Designing a minibinder against a helix-turn-helix regulator

A binder at this site must cover a hydrophobic patch while accommodating the charges around it. The target, a helix-turn-helix transcriptional regulator from Companilactobacillus futsaii (possibly just one domain of it), presents a helix on which leucine, alanine, valine and phenylalanine lie among lysines and glutamates.

Target sequence: MCENNKLEIAVKIFKIREKLGWTRSKLAQEANVLESTVVEIESGNNINIETLSKLATAMGKKVTINIE

Starting binder: SNYSELPFLSPKQRRVFLSIARRLRREFGALSAKELDIVVEYVLEIFVEMGMSPKEMRELARRLISDVKKSGALKNVIAILSIAREVARSIKQ

Predicted starting complex, target first:
């Protein structure tokens, strides 16, 4: 995954979570992932579709994938 | 980026924001242009969202720069955004 996409994803997750007023711990609980997983995703690390889907679903969002 | 939230500021707020944006780009020069855009745009979003006065805007900018430098977060965009939100909450408390 290119560097720009990693940064863009990290910022988007951070902004959505902050808009909800959730801590990283709260998001982790809602998504059924470790808090360290949220920290890593928001740092642009270990980004994967399964984890992104869990975080997005917990926050009322949807991940879509386009292959062109 | 042309700052989509800028029209929601008064003329005085806009002048103060633009001055702050120049200072943030200068102080956080280790960031890429894209990263700087993200930081500056988030600060603008906070100013609009929280209805910050010119005085509050200057306070946020000053404390953000100071706290980022103290924490060693000069190259960490997400940390900078987090610090901006924390400072903003403290100002409006």
């Amino acid at each position: 995954m290119c560097e720009n996409n990693k940064l863009e994803i990290a910022v988007k997750i951070f902004k959505i979570r902050e808009k909800l007023g959730w801590t990283r711990s709260k998001l982790a609980q809602e998504a059924n992932v470790l808090e360290s997983t949220v920290v890593e995703i928001e740092s642009g690390n270990n980004i994967n579709i399964e984890t992104l889907s869990k975080l997005a679903t917990a926050m009322g969002k949807k991940v879509t994938i386009n292959i062109e | 980026s042309n700052y989509s939230e800028l029209p929601f500021l008064s003329p005085k707020q806009r002048r103060v924001f633009l001055s702050i944006a120049r200072r943030l780009r200068r102080e956080f020069g280790a960031l890429s242009a894209k990263e700087l855009d993200i930081v500056v745009e988030y600060v603008l979003e906070i100013f609009v969202e929280m209805g910050m006065s010119p005085k509050e805007m200057r306070e946020l900018a000053r404390r953000l720069i100071s706290d980022v430098k103290k924490s060693g977060a000069l190259k960490n965009v997400i940390a900078i955004l987090s610090i901006a939100r924390e400072v903003a909450r403290s100002i409006k408390q």

The starting binder uses its second and fourth helices. Its Ile38, Tyr42, Val77, Ile78, Leu81 and Ser82 cover the target's Leu7, Ala10, Val11 and Phe14, while its Glu45 and Arg89 form salt bridges with target Lys15 and Glu18, respectively. Each variant is built on the running best, initially this design, and compared with it. None of these binders has been made or assayed, so all structures and binding effects are computed.

1. Changing binder glutamate 35 to tyrosine and glutamate 45 to leucine is predicted to impair binding severely. Both sit on helix 2, where Glu35 grazes target Leu7 and Glu45 pairs with target Lys15. The variant cannot be placed reliably, so its contacts are unknown, but leucine cannot supply that charge pairing.

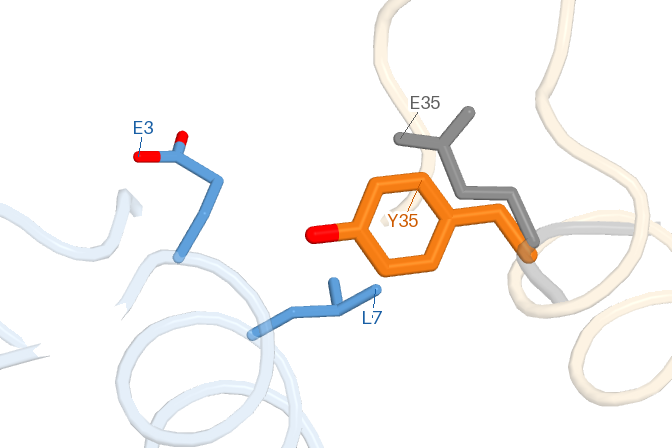
Glutamate 35 to tyrosine, overlaid on the earlier pose near target Glu3 and Leu7, with the old side chain gray, the new one orange and target residues blue. Each close-up shows one of several predicted models, with close polar atoms joined by dashes; the discussion ignores those that don't recur across predictions.

2. With tyrosine 42 to phenylalanine and isoleucine 78 to leucine, predicted binding is greatly impaired. On binder helix 2, Phe42 keeps target Lys15 but loses Phe14. On helix 4, Leu78 trades target Ala10 for Glu42, and binder Val77 leaves target Leu7. Even these conservative changes appear to loosen the hydrophobic packing.

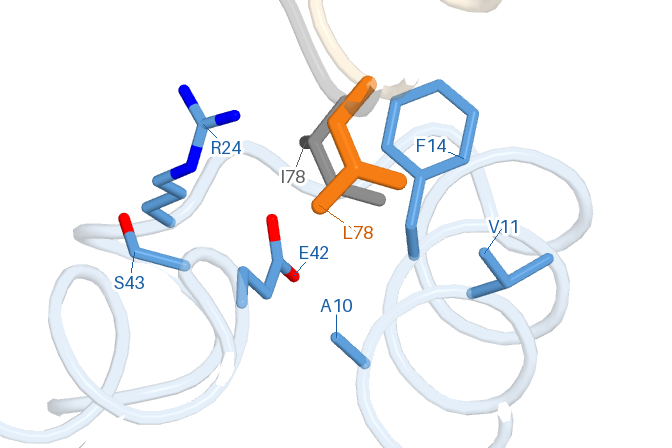
Isoleucine 78 to leucine, among target Ala10, Val11, Phe14 and Glu42.

3. Isoleucine 38 to tyrosine, together with isoleucine 78 to phenylalanine, is predicted to impair binding sharply. Binder Tyr38, on helix 2, still covers target Leu7 and Val11. Binder Phe78 gives up target Phe14 and reaches Leu7, Glu42 and Ser43. Binder Val77 loses target Leu7, while binder Glu49 gains a salt bridge to target Lys19. The added bulk may fit poorly, but neither ring can be blamed alone.

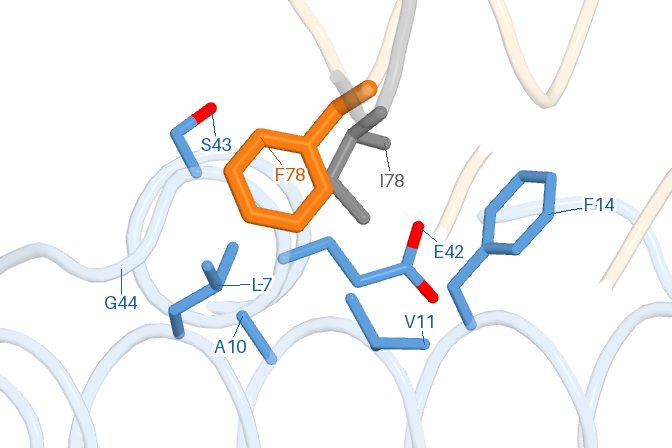
Isoleucine 78 to phenylalanine, with target Leu7, Ala10, Val11, Phe14, Glu42 and Ser43.

4. A large impairment of binding is predicted for glutamate 45 to leucine with isoleucine 78 to methionine. The changes remove the partner of target Lys15 and replace the branched side chain resting on target Ala10, Val11 and Phe14. No dependable model of the complex emerges to show what takes their place.

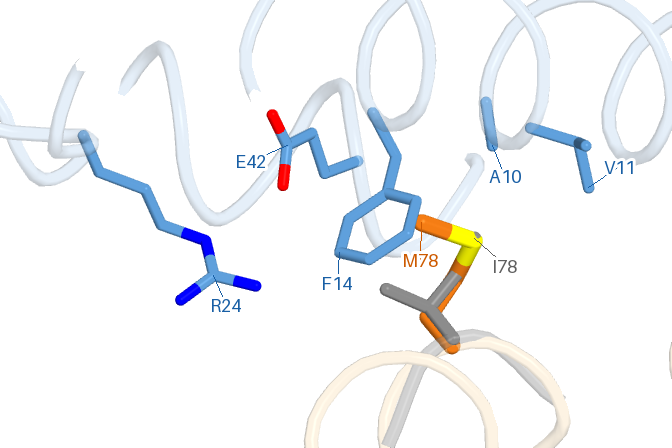
Isoleucine 78 to methionine, overlaid on the earlier pose beside target Ala10, Val11 and Phe14.

5. Glutamate 45 to glycine plus arginine 85 to lysine is predicted to impair binding heavily. Binder Lys85, on helix 4, only brushes target Glu18, as the arginine does, whereas Gly45 forfeits the salt bridge to target Lys15. That loss is a plausible cause, perhaps compounded by glycine's tendency to destabilize helices.

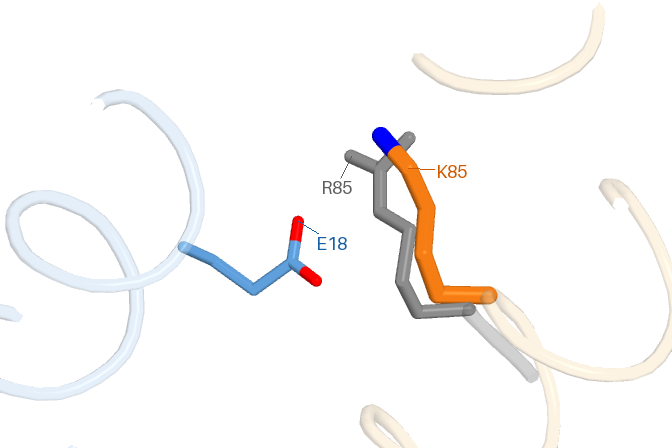
Arginine 85 to lysine, beside target Glu18.

6. Taking isoleucine 38 to threonine and leucine 81 to isoleucine impairs predicted binding. Binder Thr38 keeps target Val11 but loses Leu7, and binder Ile81, on helix 4, keeps target Phe14 but loses Val11. A smaller polar side chain and a shifted branch point probably leave the patch less well covered.

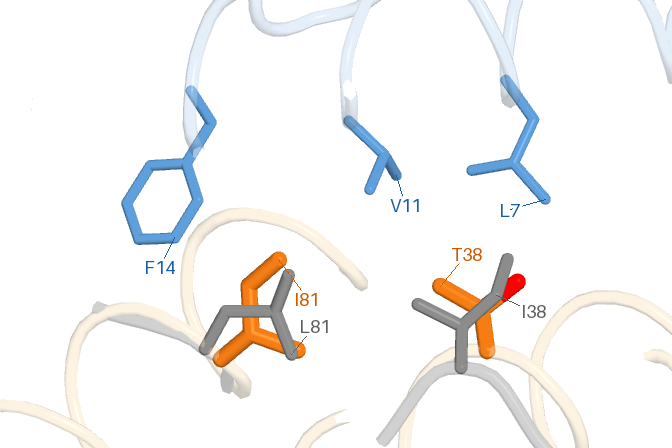
Isoleucine 38 to threonine and leucine 81 to isoleucine, facing target Leu7, Val11 and Phe14.

7. Glutamate 35 to phenylalanine and serine 82 to tyrosine are together predicted to impair binding greatly. Binder Phe35 settles against target Leu7, which binder Val77 loses, and Tyr82 on helix 4 meets target Phe14 as the serine does. These contacts do not explain so large a drop.

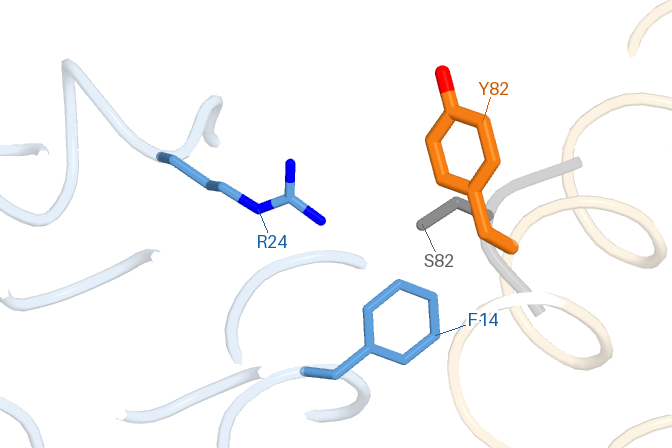
Serine 82 to tyrosine, near target Phe14 and Arg24.

8. For lysine 34 to leucine with isoleucine 78 to arginine, the prediction is severely impaired binding. Binder Lys34, on helix 2, only skims target Asn4, but Ile78 lies on the hydrophobic patch, where burying a charge would probably be costly. The variant's placement is too uncertain to check this.

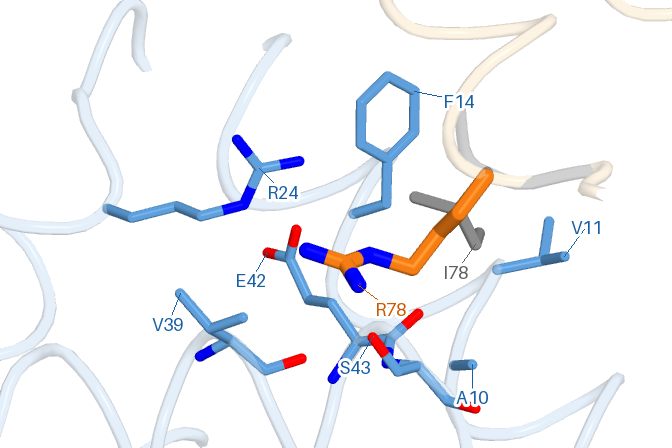
Isoleucine 78 to arginine, overlaid on the earlier pose near target Ala10, Val11, Phe14 and Glu42.

9. Changing lysine 34 to threonine and tyrosine 42 to alanine is predicted to impair binding. Binder Thr34 makes no lasting contact, and Ala42 scarcely reaches target Lys15, where the tyrosine lies against both Lys15 and Phe14. A new salt bridge from binder Glu49 to target Lys19 apparently fails to compensate.

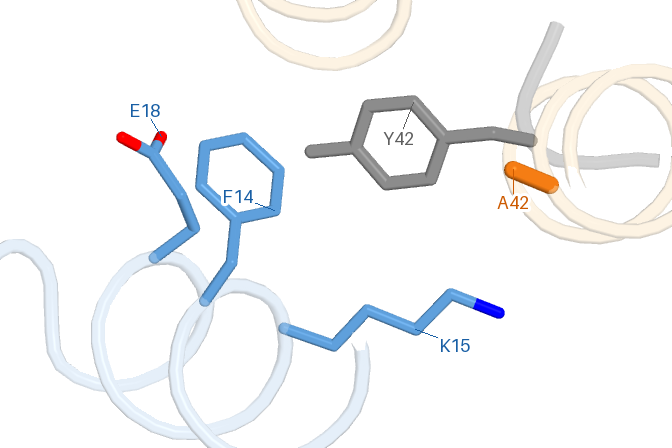
Tyrosine 42 to alanine, opposite target Phe14, Lys15 and Glu18.

10. Predicted binding is strongly impaired by glutamate 35 to isoleucine with serine 82 to valine. Binder residue 35 still grazes target Leu7, and residue 82 still rests on target Phe14, so the contacts offer no explanation. Both replacements are beta-branched, which may suit these helical positions poorly.

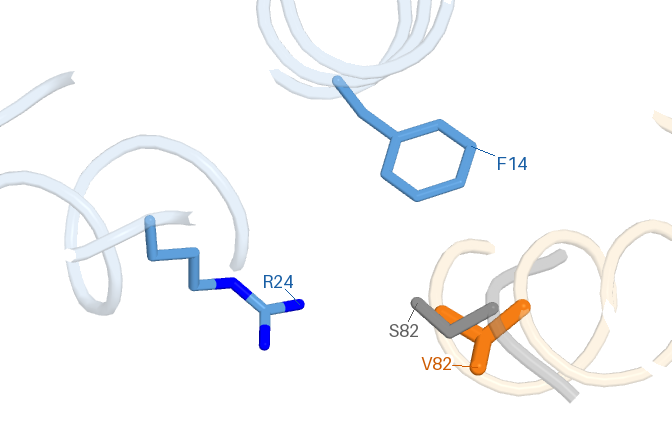
Serine 82 to valine, near target Phe14 and Arg24.

11. Tyrosine 42 to leucine, paired with arginine 89 to tyrosine, is predicted to impair binding sharply. Binder Leu42 loses target Phe14 and only brushes Lys15. On helix 4, Tyr89 stays marginally in touch with target Glu18 but cannot form the salt bridge. Packing and charge pairing probably both suffer.

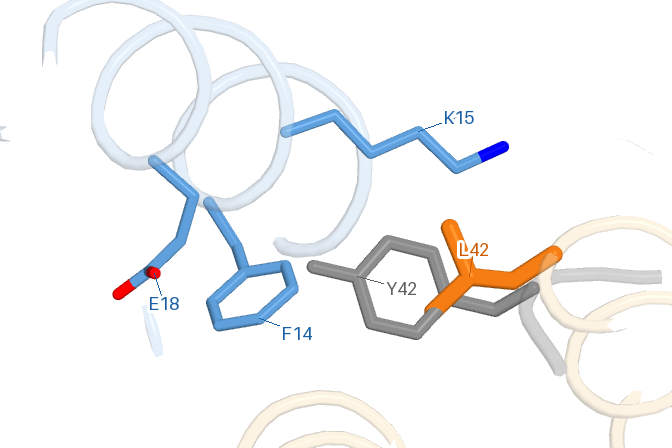
Tyrosine 42 to leucine, opposite target Phe14, Lys15 and Glu18.

12. With tyrosine 42 to serine and arginine 89 to leucine, the model predicts impaired binding. Binder Ser42 hydrogen-bonds to target Lys15, while Leu89 has no stable hold on the target. The hydrogen bond seems an inadequate exchange for the ring's packing and the salt bridge to target Glu18.

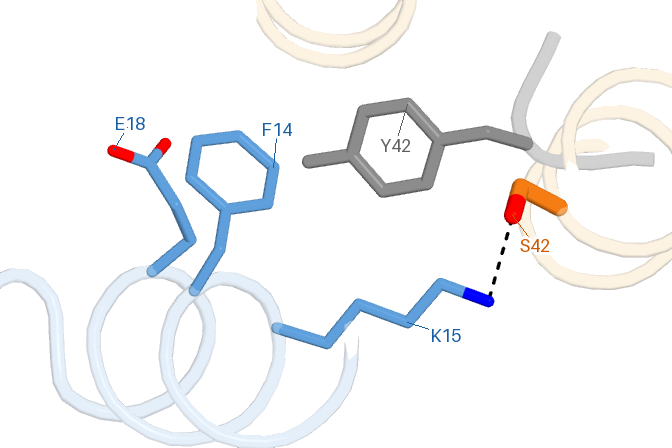
Tyrosine 42 to serine, opposite target Phe14, Lys15 and Glu18.

13. Lysine 34 to glutamate with isoleucine 78 to leucine is predicted to impair binding. The contacts do not show why: binder Glu34 still skims target Asn4, and Leu78 retains target Ala10, Val11 and Phe14. Repulsion from target Glu8 or a subtly poorer leucine fit could contribute.

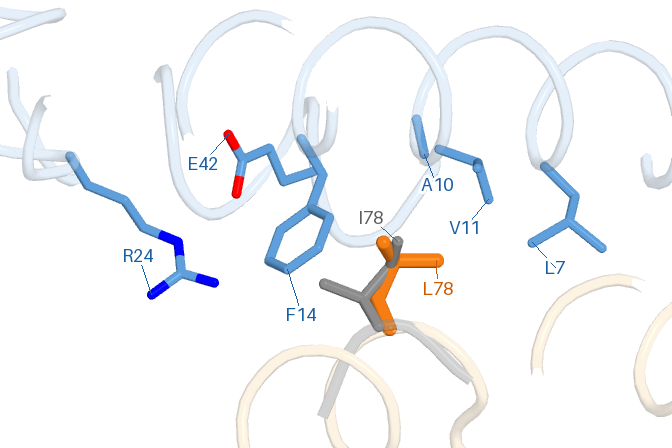
Isoleucine 78 to leucine, among target Leu7, Ala10, Val11 and Phe14.

14. Changing lysine 34 to arginine and arginine 85 to alanine is predicted to improve binding, and both changes enter the running best. Where the lysine merely skims target Asn4, binder Arg34 forms a salt bridge with target Glu8. Binder Ala85 lightly touches target Phe14 and Glu18. Elsewhere, binder Glu49 pairs with target Lys19, and binder Ser82 comes off target Phe14. Better charge pairing around the patch is the likely benefit, though neither change is tested alone.

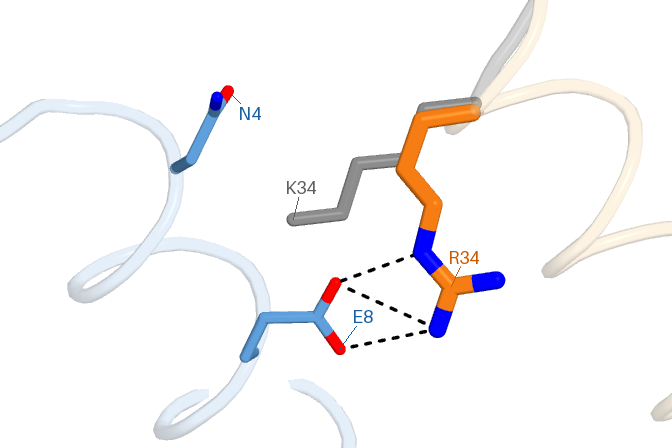
Lysine 34 to arginine, beside target Asn4 and Glu8.

15. Arginine 34 to alanine with alanine 85 to glycine impairs predicted binding relative to the new running best. Neither position now holds a persistent contact, and the salt bridge to target Glu8 disappears, although binder Ser82 returns to target Phe14. This fits a useful role for Arg34, but glycine may also weaken helix 4. The binder keeps Arg34 and Ala85.

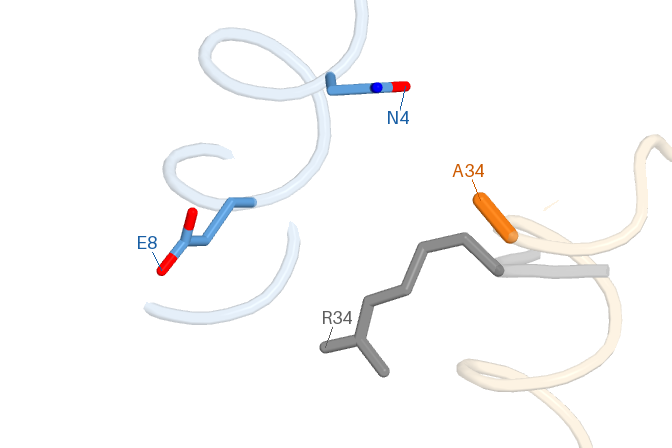
Arginine 34 to alanine, beside target Asn4 and Glu8.

16. Isoleucine 78 to tyrosine, together with leucine 81 to methionine, is predicted to improve binding greatly, and both are kept. In the running best, binder Ile78 touches target Ala10, Val11, Phe14 and Glu42, whereas Tyr78 lies against target Leu7, Ala10, Glu42 and Ser43. Binder Met81 retains target Val11 and Phe14 and adds Lys15. Target Leu7 also gains binder Glu35 and loses binder Val77. Flexible methionine may cover the centre of the patch while tyrosine extends to its edge. Phenylalanine makes similar contacts in variant 3 with the opposite outcome, so a ring at 78 is no guarantee.

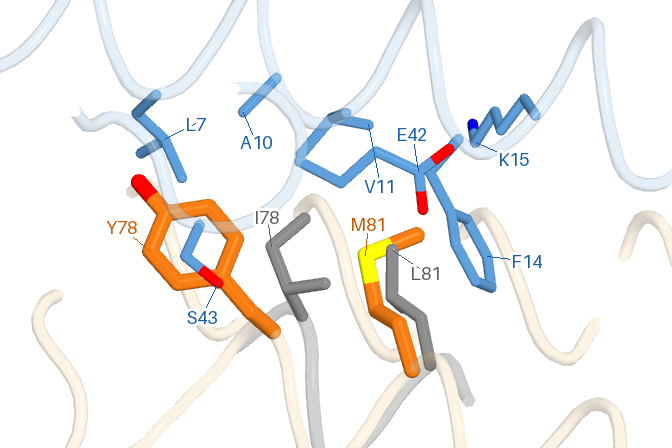
Isoleucine 78 to tyrosine and leucine 81 to methionine, with target Leu7, Ala10, Val11, Phe14, Lys15, Glu42 and Ser43.

Variant 16 is the best design overall, carrying Arg34, Tyr78, Met81 and Ala85. It is predicted to bind far better than the start, and its interface is modelled with confidence.

Final binder: SNYSELPFLSPKQRRVFLSIARRLRREFGALSARELDIVVEYVLEIFVEMGMSPKEMRELARRLISDVKKSGALKNVYAIMSIAAEVARSIKQ

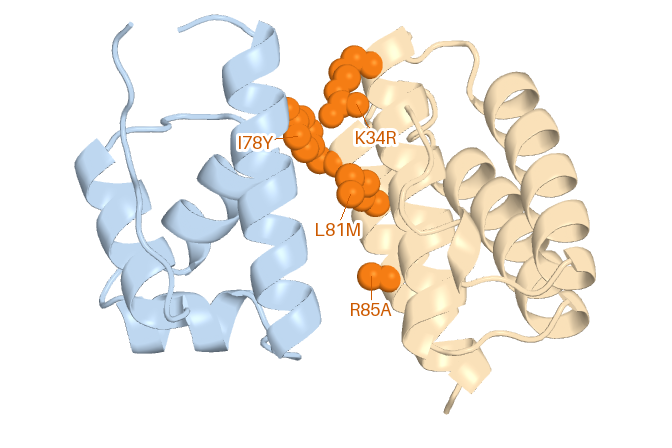
The final complex, with the target pale blue, the binder pale orange and side chains that differ from the start as orange spheres.

The predictions favor a well-covered hydrophobic centre bordered by complementary charges. In the centre, the binder does best with an aliphatic Ile38 on target Leu7 and Val11, an aromatic Tyr42 on target Phe14 and Lys15, and the combination of Tyr78 and flexible Met81 spanning the patch. Around it, binder Arg34 and Arg89 answer target Glu8 and Glu18, while binder Glu45 and Glu49 answer target Lys15 and Lys19. Small residues suffice at binder positions 82 and 85, where the final serine hydrogen-bonds to target Arg24 and the alanine rests against target Glu18.

The predictions discourage removing the binder's charges at 45 and 89, replacing its Tyr42, putting arginine at 78, introducing glycine into its interface helices, or adding hydrophobic bulk at both 35 and 82. Because every variant carries a pair of changes, these preferences are firmer for the combinations than for any single residue.